# Reading a minibinder interface with ribosomal protein bS6

The starting design is a 71-residue helical minibinder that lays its second helix across the β-sheet of its target, small ribosomal subunit protein bS6 from Clostridia. Its first and third helices add contacts at the edges.

Target: MNKYELAMILSPVLDEEGRVEEVAKIQATLERFGAKIEKVDDWGKRKLAYEIKKVNEGFYSFTAFEAPADAPAEIESRMRIMENVLRYLIIRKEA

Starting design: MRELKILLMALENGDKEKAKKAFEYLEMRYAAIGDIDKGEKFRKLFDEYHSEDSTEEDKEKAIEFVKKLLQ

Folding the sequences together gives this model.
Amino acid sequence: MNKYELAMILSPVLDEEGRVEEVAKIQATLERFGAKIEKVDDWGKRKLAYEIKKVNEGFYSFTAFEAPADAPAEIESRMRIMENVLRYLIIRKEA
Amino acid sequence: MRELKILLMALENGDKEKAKKAFEYLEMRYAAIGDIDKGEKFRKLFDEYHSEDSTEEDKEKAIEFVKKLLQ
Repeated sequence: MNKYELAMILSPVLDEEGRVEEVAKIQATLERFGAKIEKVDDWGKRKLAYEIKKVNEGFYSFTAFEAPADAPAEIESRMRIMENVLRYLIIRKEA
Repeated sequence: MRELKILLMALENGDKEKAKKAFEYLEMRYAAIGDIDKGEKFRKLFDEYHSEDSTEEDKEKAIEFVKKLLQ
């Protein structure tokens, strides 16, 4: 088990209910691949440092989790095709 | 922030892949807390350092900025 953080930006067109559903799907995806979610750091809608898919705002969220070493690749493959995820990055945290 | 130290070391060692992840994370973190100027600066430094025509000056600008933030 390694420590990771998922940094992500969700589409600004999601209403509150849609955002809650998208976050739940992402958390279920993490858990499906063996992740134990430790902390969710939700910053809400923020201006982007650069335009992504013709928008310049998005919902920032950072999720700290522990998972097996092969989980990040699986999680990334699922997140790559989620239309409401503008950007994602998984980094390994200190062991 | 630990990722600032990681970026500094990656820049000094010429580790482009580690620098890429650290740049992207720092950009996102600063933008998230509302410091858009720093987010934009990390994006600019990232693009310059990883460009095909990158120079030693581009690397040194990134190092200098990171060192200033670590003070």

All structures and binding effects here are computed, not measured. Each candidate is compared with the parent, the best design so far.

## 1. Y25F

Problem: The binder's Tyr25 hydrogen-bonds to target Glu5 and rests against Phe62 and Ile91. Explain what Y25F does to binding.

Solution: It impairs predicted binding. Phenylalanine keeps the packing and adds target Ala7 and Leu89, but has no hydroxyl to offer Glu5. That hydrogen bond probably outweighs the added nonpolar contact.

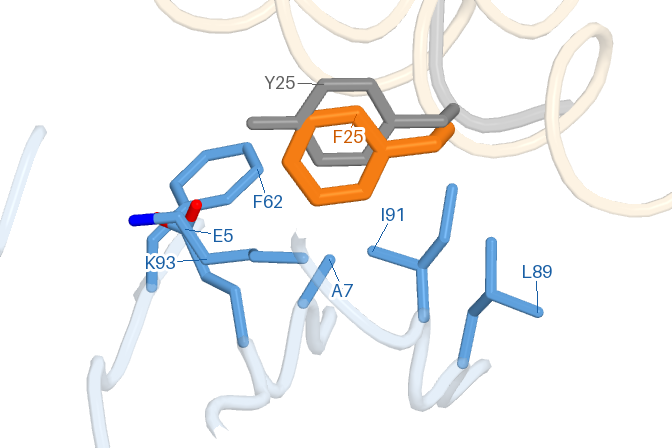
Y25F near target Glu5, Phe62 and Ile91, with the old side chain gray, the new one orange and target residues blue. In every panel, a dashed line is a polar contact in that particular model; the discussion ignores those that don't recur across predictions.

## 2. K68E

Problem: The binder's Lys68, in helix 4, has no lasting target contact. True or false: with K68E, the binder no longer binds as well as the parent.

Solution: False; predicted binding is about the same. Glutamate also stays clear of the target, which likely explains why reversing the charge matters little. The parent stays.

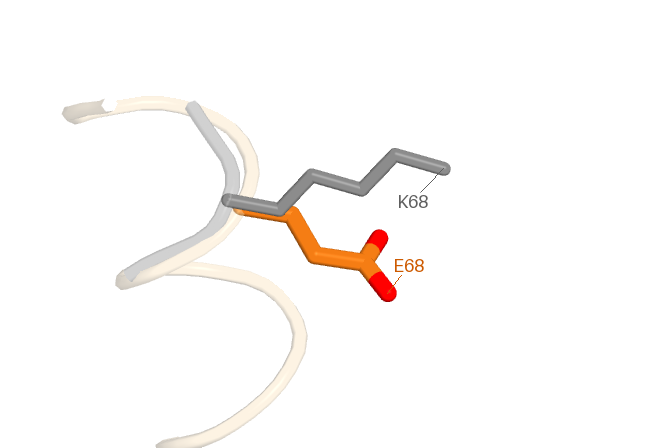
K68E, with no target residue near enough to draw.

## 3. M28F

Problem: The binder's Met28 nestles among target Ala7, Met8, Ile9, Phe62 and Arg87. Is binding enhanced by M28F?

Solution: No, predicted binding is greatly diminished, and no reliable pose emerges. A rigid ring probably cannot fit where a slender, flexible methionine does.

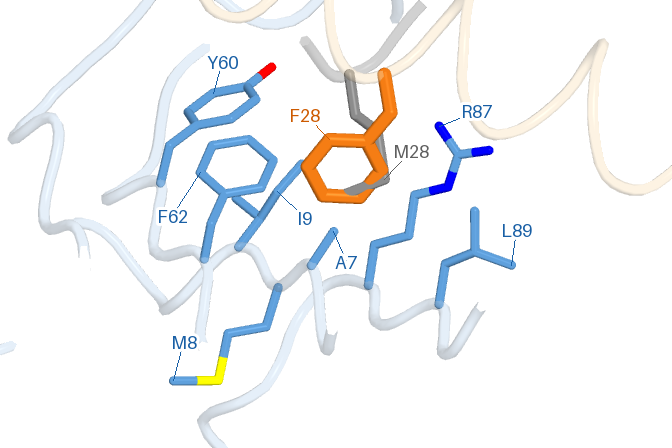
M28F among target Ala7, Met8, Ile9, Phe62 and Arg87.

## 4. A32R

Problem: The binder's Ala32 sits against target Trp43, Tyr60 and Phe62, and its backbone hydrogen-bonds to Arg46. Explain what A32R does to binding.

Solution: It severely impairs predicted binding, leaving the pose uncertain. This aromatic cluster likely lacks room for a long, charged side chain.

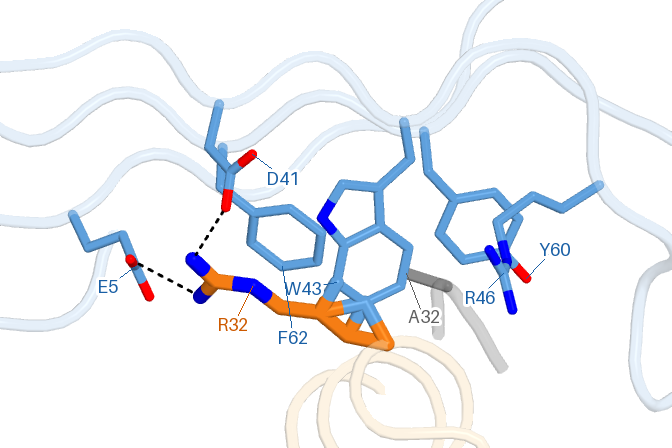
A32R beside target Trp43, Arg46, Tyr60 and Phe62.

## 5. E27M

Problem: The binder's Glu27 forms a salt bridge with target Arg87 and lies against Ala49 and Tyr50. True or false: with E27M, the binder no longer binds as well as the parent.

Solution: True; it is predicted to bind less well. Methionine only grazes target Tyr50, and losing both the charge pair and the packing is the likely cost.

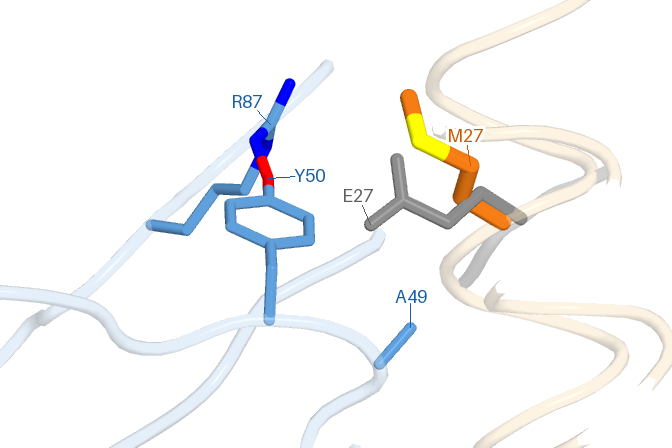
E27M near target Ala49, Tyr50 and Arg87.

## 6. M28E + R29G + G39R

Problem: The binder's Met28 occupies the patch around target Ile9, its Arg29 pairs with target Glu5 and Asp41, and its Gly39 brushes target Ala49. Is binding enhanced by M28E + R29G + G39R?

Solution: No, predicted binding falls sharply, with no dependable pose. Burying a charge at 28 or putting helix-weakening glycine at 29 could contribute, but the three replacements cannot be separated.

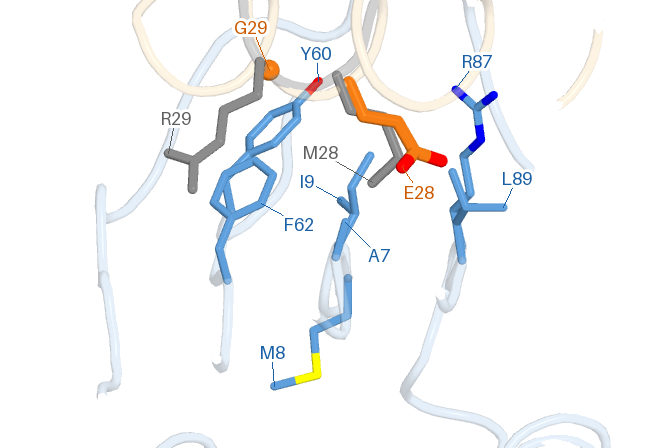
M28E + R29G overlaid on the parent's pose, near target Ala7, Ile9 and Phe62.

## 7. A31W

Problem: The binder's Ala31 touches target Tyr60. Explain what A31W does to binding.

Solution: It impairs predicted binding. Tryptophan adds target Lys47, Leu48 and Ala49, but the binder's Glu27 comes away from target Ala49 and Tyr50. The large ring seems to gain contacts at its neighbor's expense.

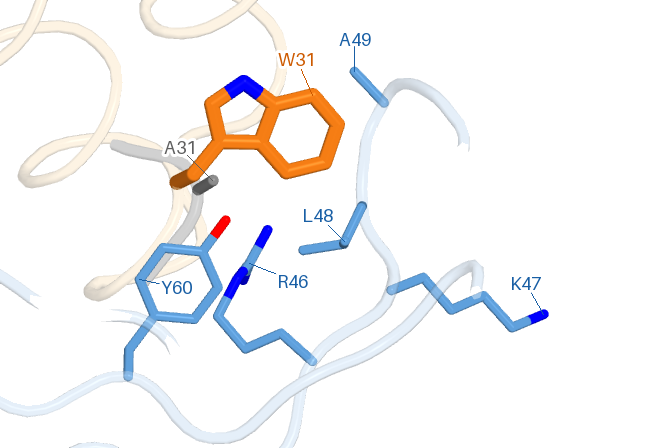
A31W beside target Lys47, Leu48, Ala49 and Tyr60.

## 8. E24D

Problem: The binder's Glu24 forms a salt bridge with target Arg87. True or false: with E24D, the binder no longer binds as well as the parent.

Solution: False; it is expected to bind about as well. Aspartate keeps the bridge and nestles against the arginine, suggesting that either acid serves. The parent stays.

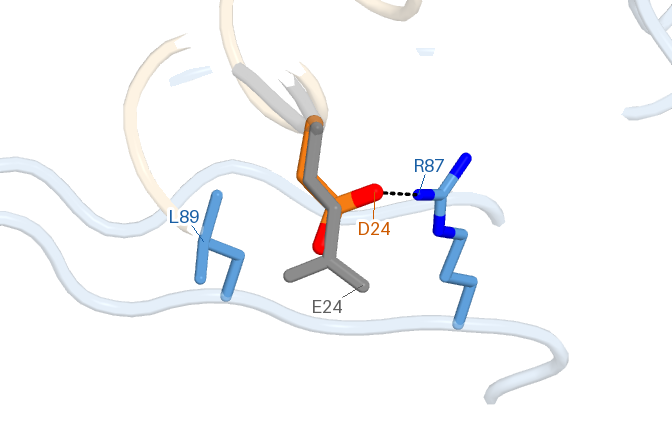
E24D near target Arg87 and Leu89.

## 9. R29Q

Problem: The binder's Arg29 forms salt bridges with target Glu5 and Asp41 and leans on Phe62. Is binding enhanced by R29Q?

Solution: No, predicted binding is diminished. Glutamine loses both bridges and scarcely reaches Phe62. A long, positive side chain may better suit this acidic neighborhood.

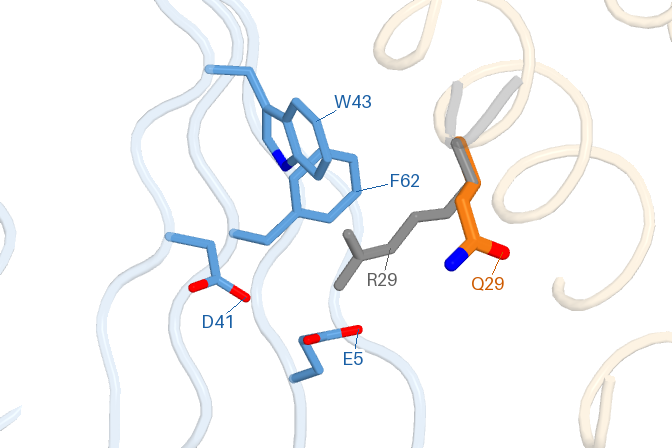
R29Q near target Glu5, Asp41 and Phe62.

## 10. E27G + R29Y + R43D

Problem: The binder's Glu27 and Arg29 make salt bridges, while its Arg43 rests on target Tyr50, close to the like-charged Arg87. Explain what E27G + R29Y + R43D does to binding.

Solution: It greatly impairs predicted binding, and the complex cannot be placed reliably. Positions 27 and 29 each suffer when neutralized alone, so those losses plausibly contribute. The effect of R43D remains unknown.

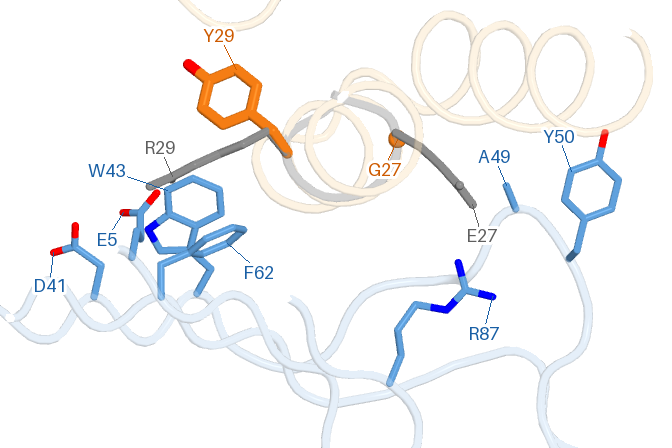
E27G + R29Y near target Glu5, Asp41, Tyr50 and Arg87.

## 11. I33M

Problem: The binder's Ile33 lies against target Trp43. True or false: with I33M, the binder no longer binds as well as the parent.

Solution: False; predicted binding is essentially unchanged. Methionine covers the same ring, apparently well enough, although the binder's Arg29 loses its bridge to target Glu5. The parent stays.

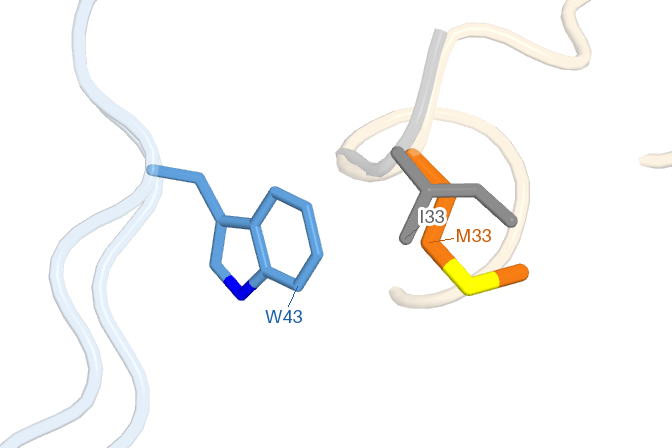
I33M beside target Trp43.

## 12. R29K + E40Q + L69V

Problem: The binder's Arg29 pairs with two target acids and touches Phe62, its Glu40 meets target Ala49, and its Leu69 has no persistent target contact. Is binding enhanced by R29K + E40Q + L69V?

Solution: Yes, predicted binding is enhanced, and this candidate becomes the parent. Lys29 keeps its charge and its contact with target Phe62 but loses both salt bridges. Gln40 still meets target Ala49, and Val69 stays clear. These contacts do not explain the gain, and no single replacement can take the credit.

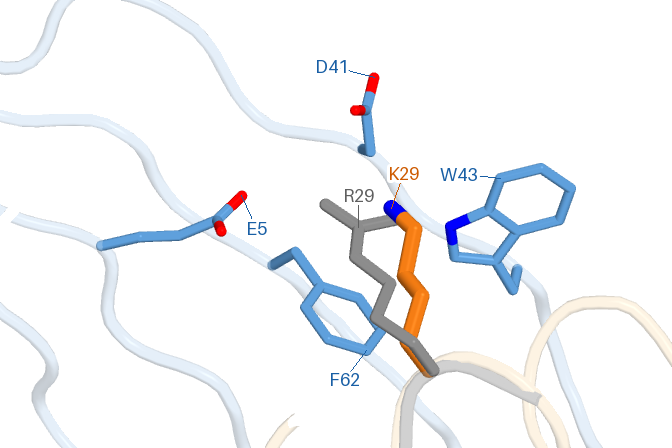
R29K near target Glu5, Asp41 and Phe62.

## 13. A31I

Problem: The binder's Ala31 touches only target Tyr60. Explain what A31I does to binding.

Solution: It enhances predicted binding and is carried forward. Isoleucine adds target Arg46 and Ala49, and the binder's Glu27 keeps Ala49 while losing Tyr50. A medium-sized side chain probably fills the space with less disturbance than tryptophan. Farther off, the binder's Arg2 trades its salt bridge to target Glu94 for contact with Lys93.

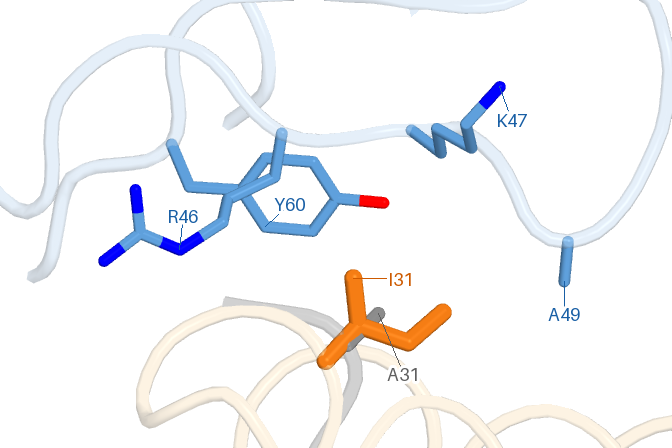
A31I beside target Arg46, Ala49 and Tyr60.

## 14. I36E

Problem: The binder's Ile36 touches target Lys47 in the starting design, but has no stable target contact in the parent. True or false: with I36E, the binder no longer binds as well as the parent.

Solution: False; it is predicted to bind better, and I36E is kept. Glutamate settles against target Lys47. Opposite charges may help, although no salt bridge is modelled.

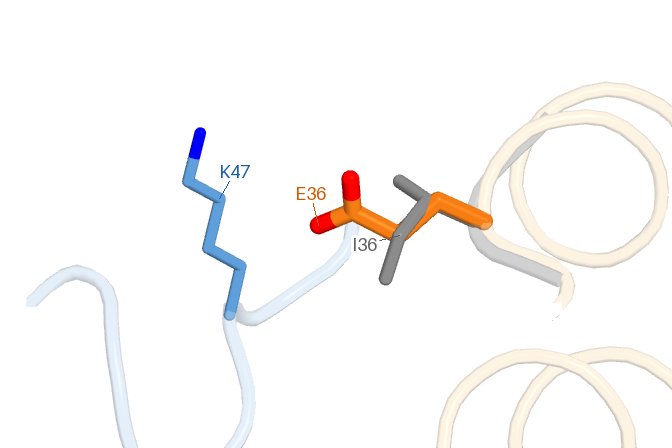
I36E beside target Lys47.

## 15. I31V

Problem: The binder's Ile31 contacts target Arg46, Ala49 and Tyr60. Is binding enhanced by I31V?

Solution: No, predicted binding is diminished. Valine misses Ala49, and the binder's Glu36 loses target Lys47. One carbon smaller, valine appears to underfill the space.

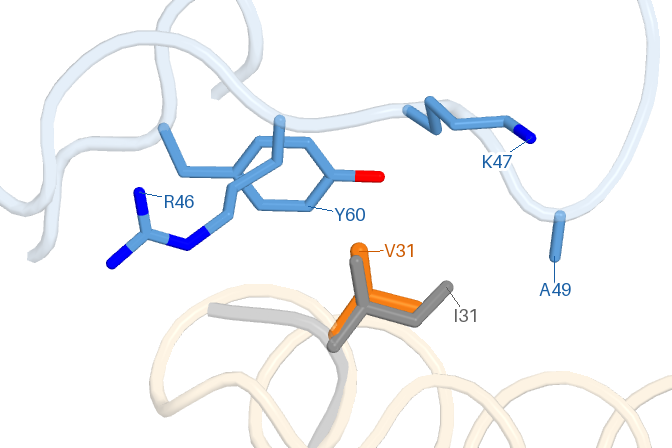
I31V near target Arg46, Lys47, Ala49 and Tyr60.

## 16. M28Q

Problem: The binder's Met28 sits among target Ala7, Met8, Ile9 and Arg87. Explain what M28Q does to binding.

Solution: It severely impairs predicted binding, with no trustworthy pose. Glutamine is close to methionine in size, so its polar amide is the likely difficulty on this mostly nonpolar patch.

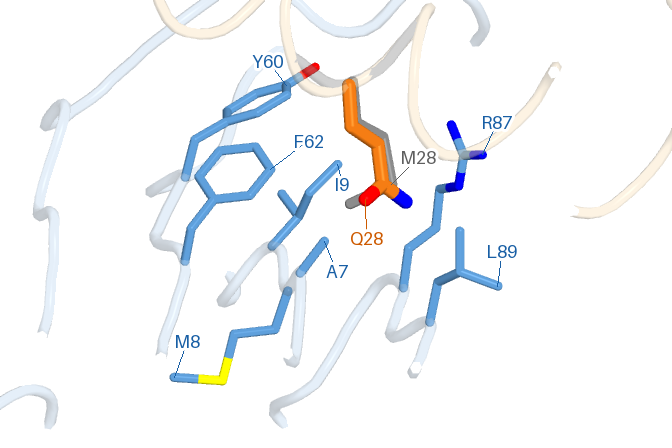
M28Q overlaid on the parent's pose, among target Ala7, Met8, Ile9 and Arg87.

## 17. K21V + I31Y + A32Y

Problem: The binder's Lys21 touches target Leu89 and hydrogen-bonds to the backbone of Ile90, while its Ile31 and Ala32 both meet target Tyr60. True or false: with K21V + I31Y + A32Y, the binder no longer binds as well as the parent.

Solution: True; predicted binding is far weaker and the pose is unresolved. Two adjacent rings probably crowd the interface, and valine cannot make lysine's side-chain hydrogen bond. Their individual shares are unknown.

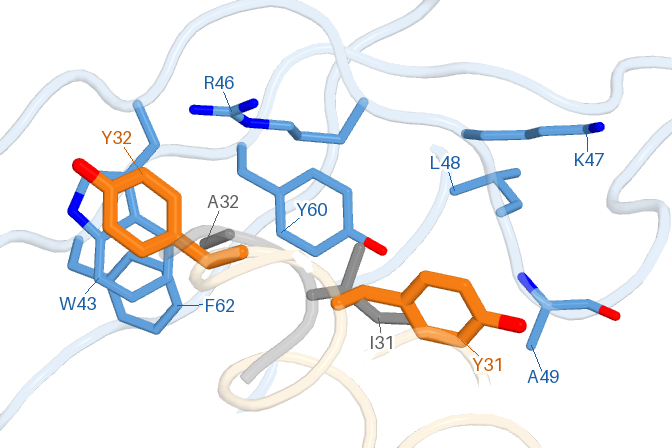
I31Y + A32Y near target Trp43, Arg46, Tyr60 and Phe62.

## 18. E3K + E24D + E27V

Problem: The binder's Glu3 pairs with target Lys93, and its Glu24 and Glu27 pair with target Arg87. Is binding enhanced by E3K + E24D + E27V?

Solution: No, predicted binding drops steeply, without a credible pose. E24D alone is tolerated in an earlier parent, so suspicion falls on the charge reversal at 3 and the lost acid at 27.

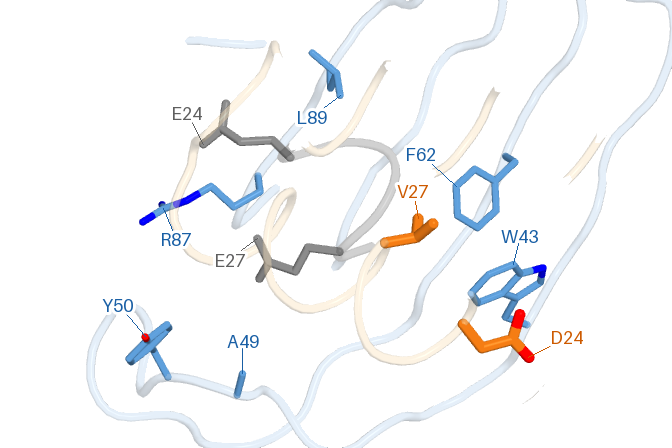
E24D + E27V near target Ala49, Tyr50 and Arg87.

## What bS6 asks of a binder

The best design is candidate 14, carrying R29K + A31I + I36E + E40Q + L69V. It is predicted to bind far better than the start, with a confidently modelled interface.

Final design: MRELKILLMALENGDKEKAKKAFEYLEMKYIAIGDEDKGQKFRKLFDEYHSEDSTEEDKEKAIEFVKKVLQ

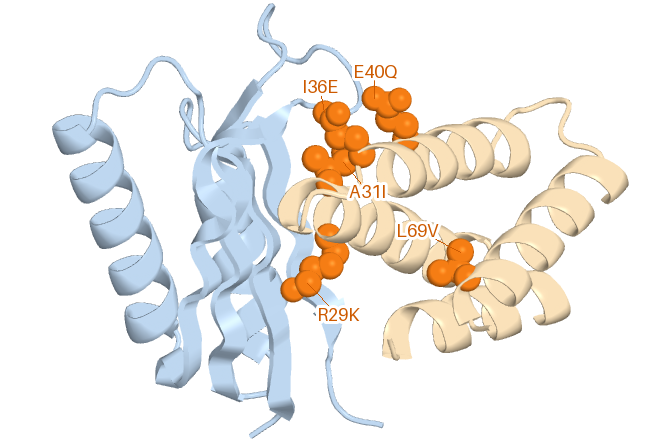
The final complex, with the target pale blue, the binder pale orange and side chains that differ from the start as orange spheres.

The predictions favor a closely fitted second helix in the binder: flexible, nonpolar Met28 against target Ala7 and Ile9, small Ala32 against the aromatic cluster, and medium-sized Ile31 between target Ala49 and Tyr60. At binder position 33, either isoleucine or methionine covers target Trp43.

Around this core, they favor Tyr25 with its hydroxyl for target Glu5, acids at binder positions 24 and 27 for target Arg87, and Glu36 beside target Lys47. A long, positive side chain seems to suit binder position 29, though its salt bridges are dispensable. The binder's Glu3 and Lys21 make polar contacts at the edge but are never tested alone.

The predictions argue against a ring or polar group at binder position 28, bulk at 32, either tryptophan or a side chain smaller than isoleucine at 31, and trading the polar groups at 25 and 27 for nonpolar ones.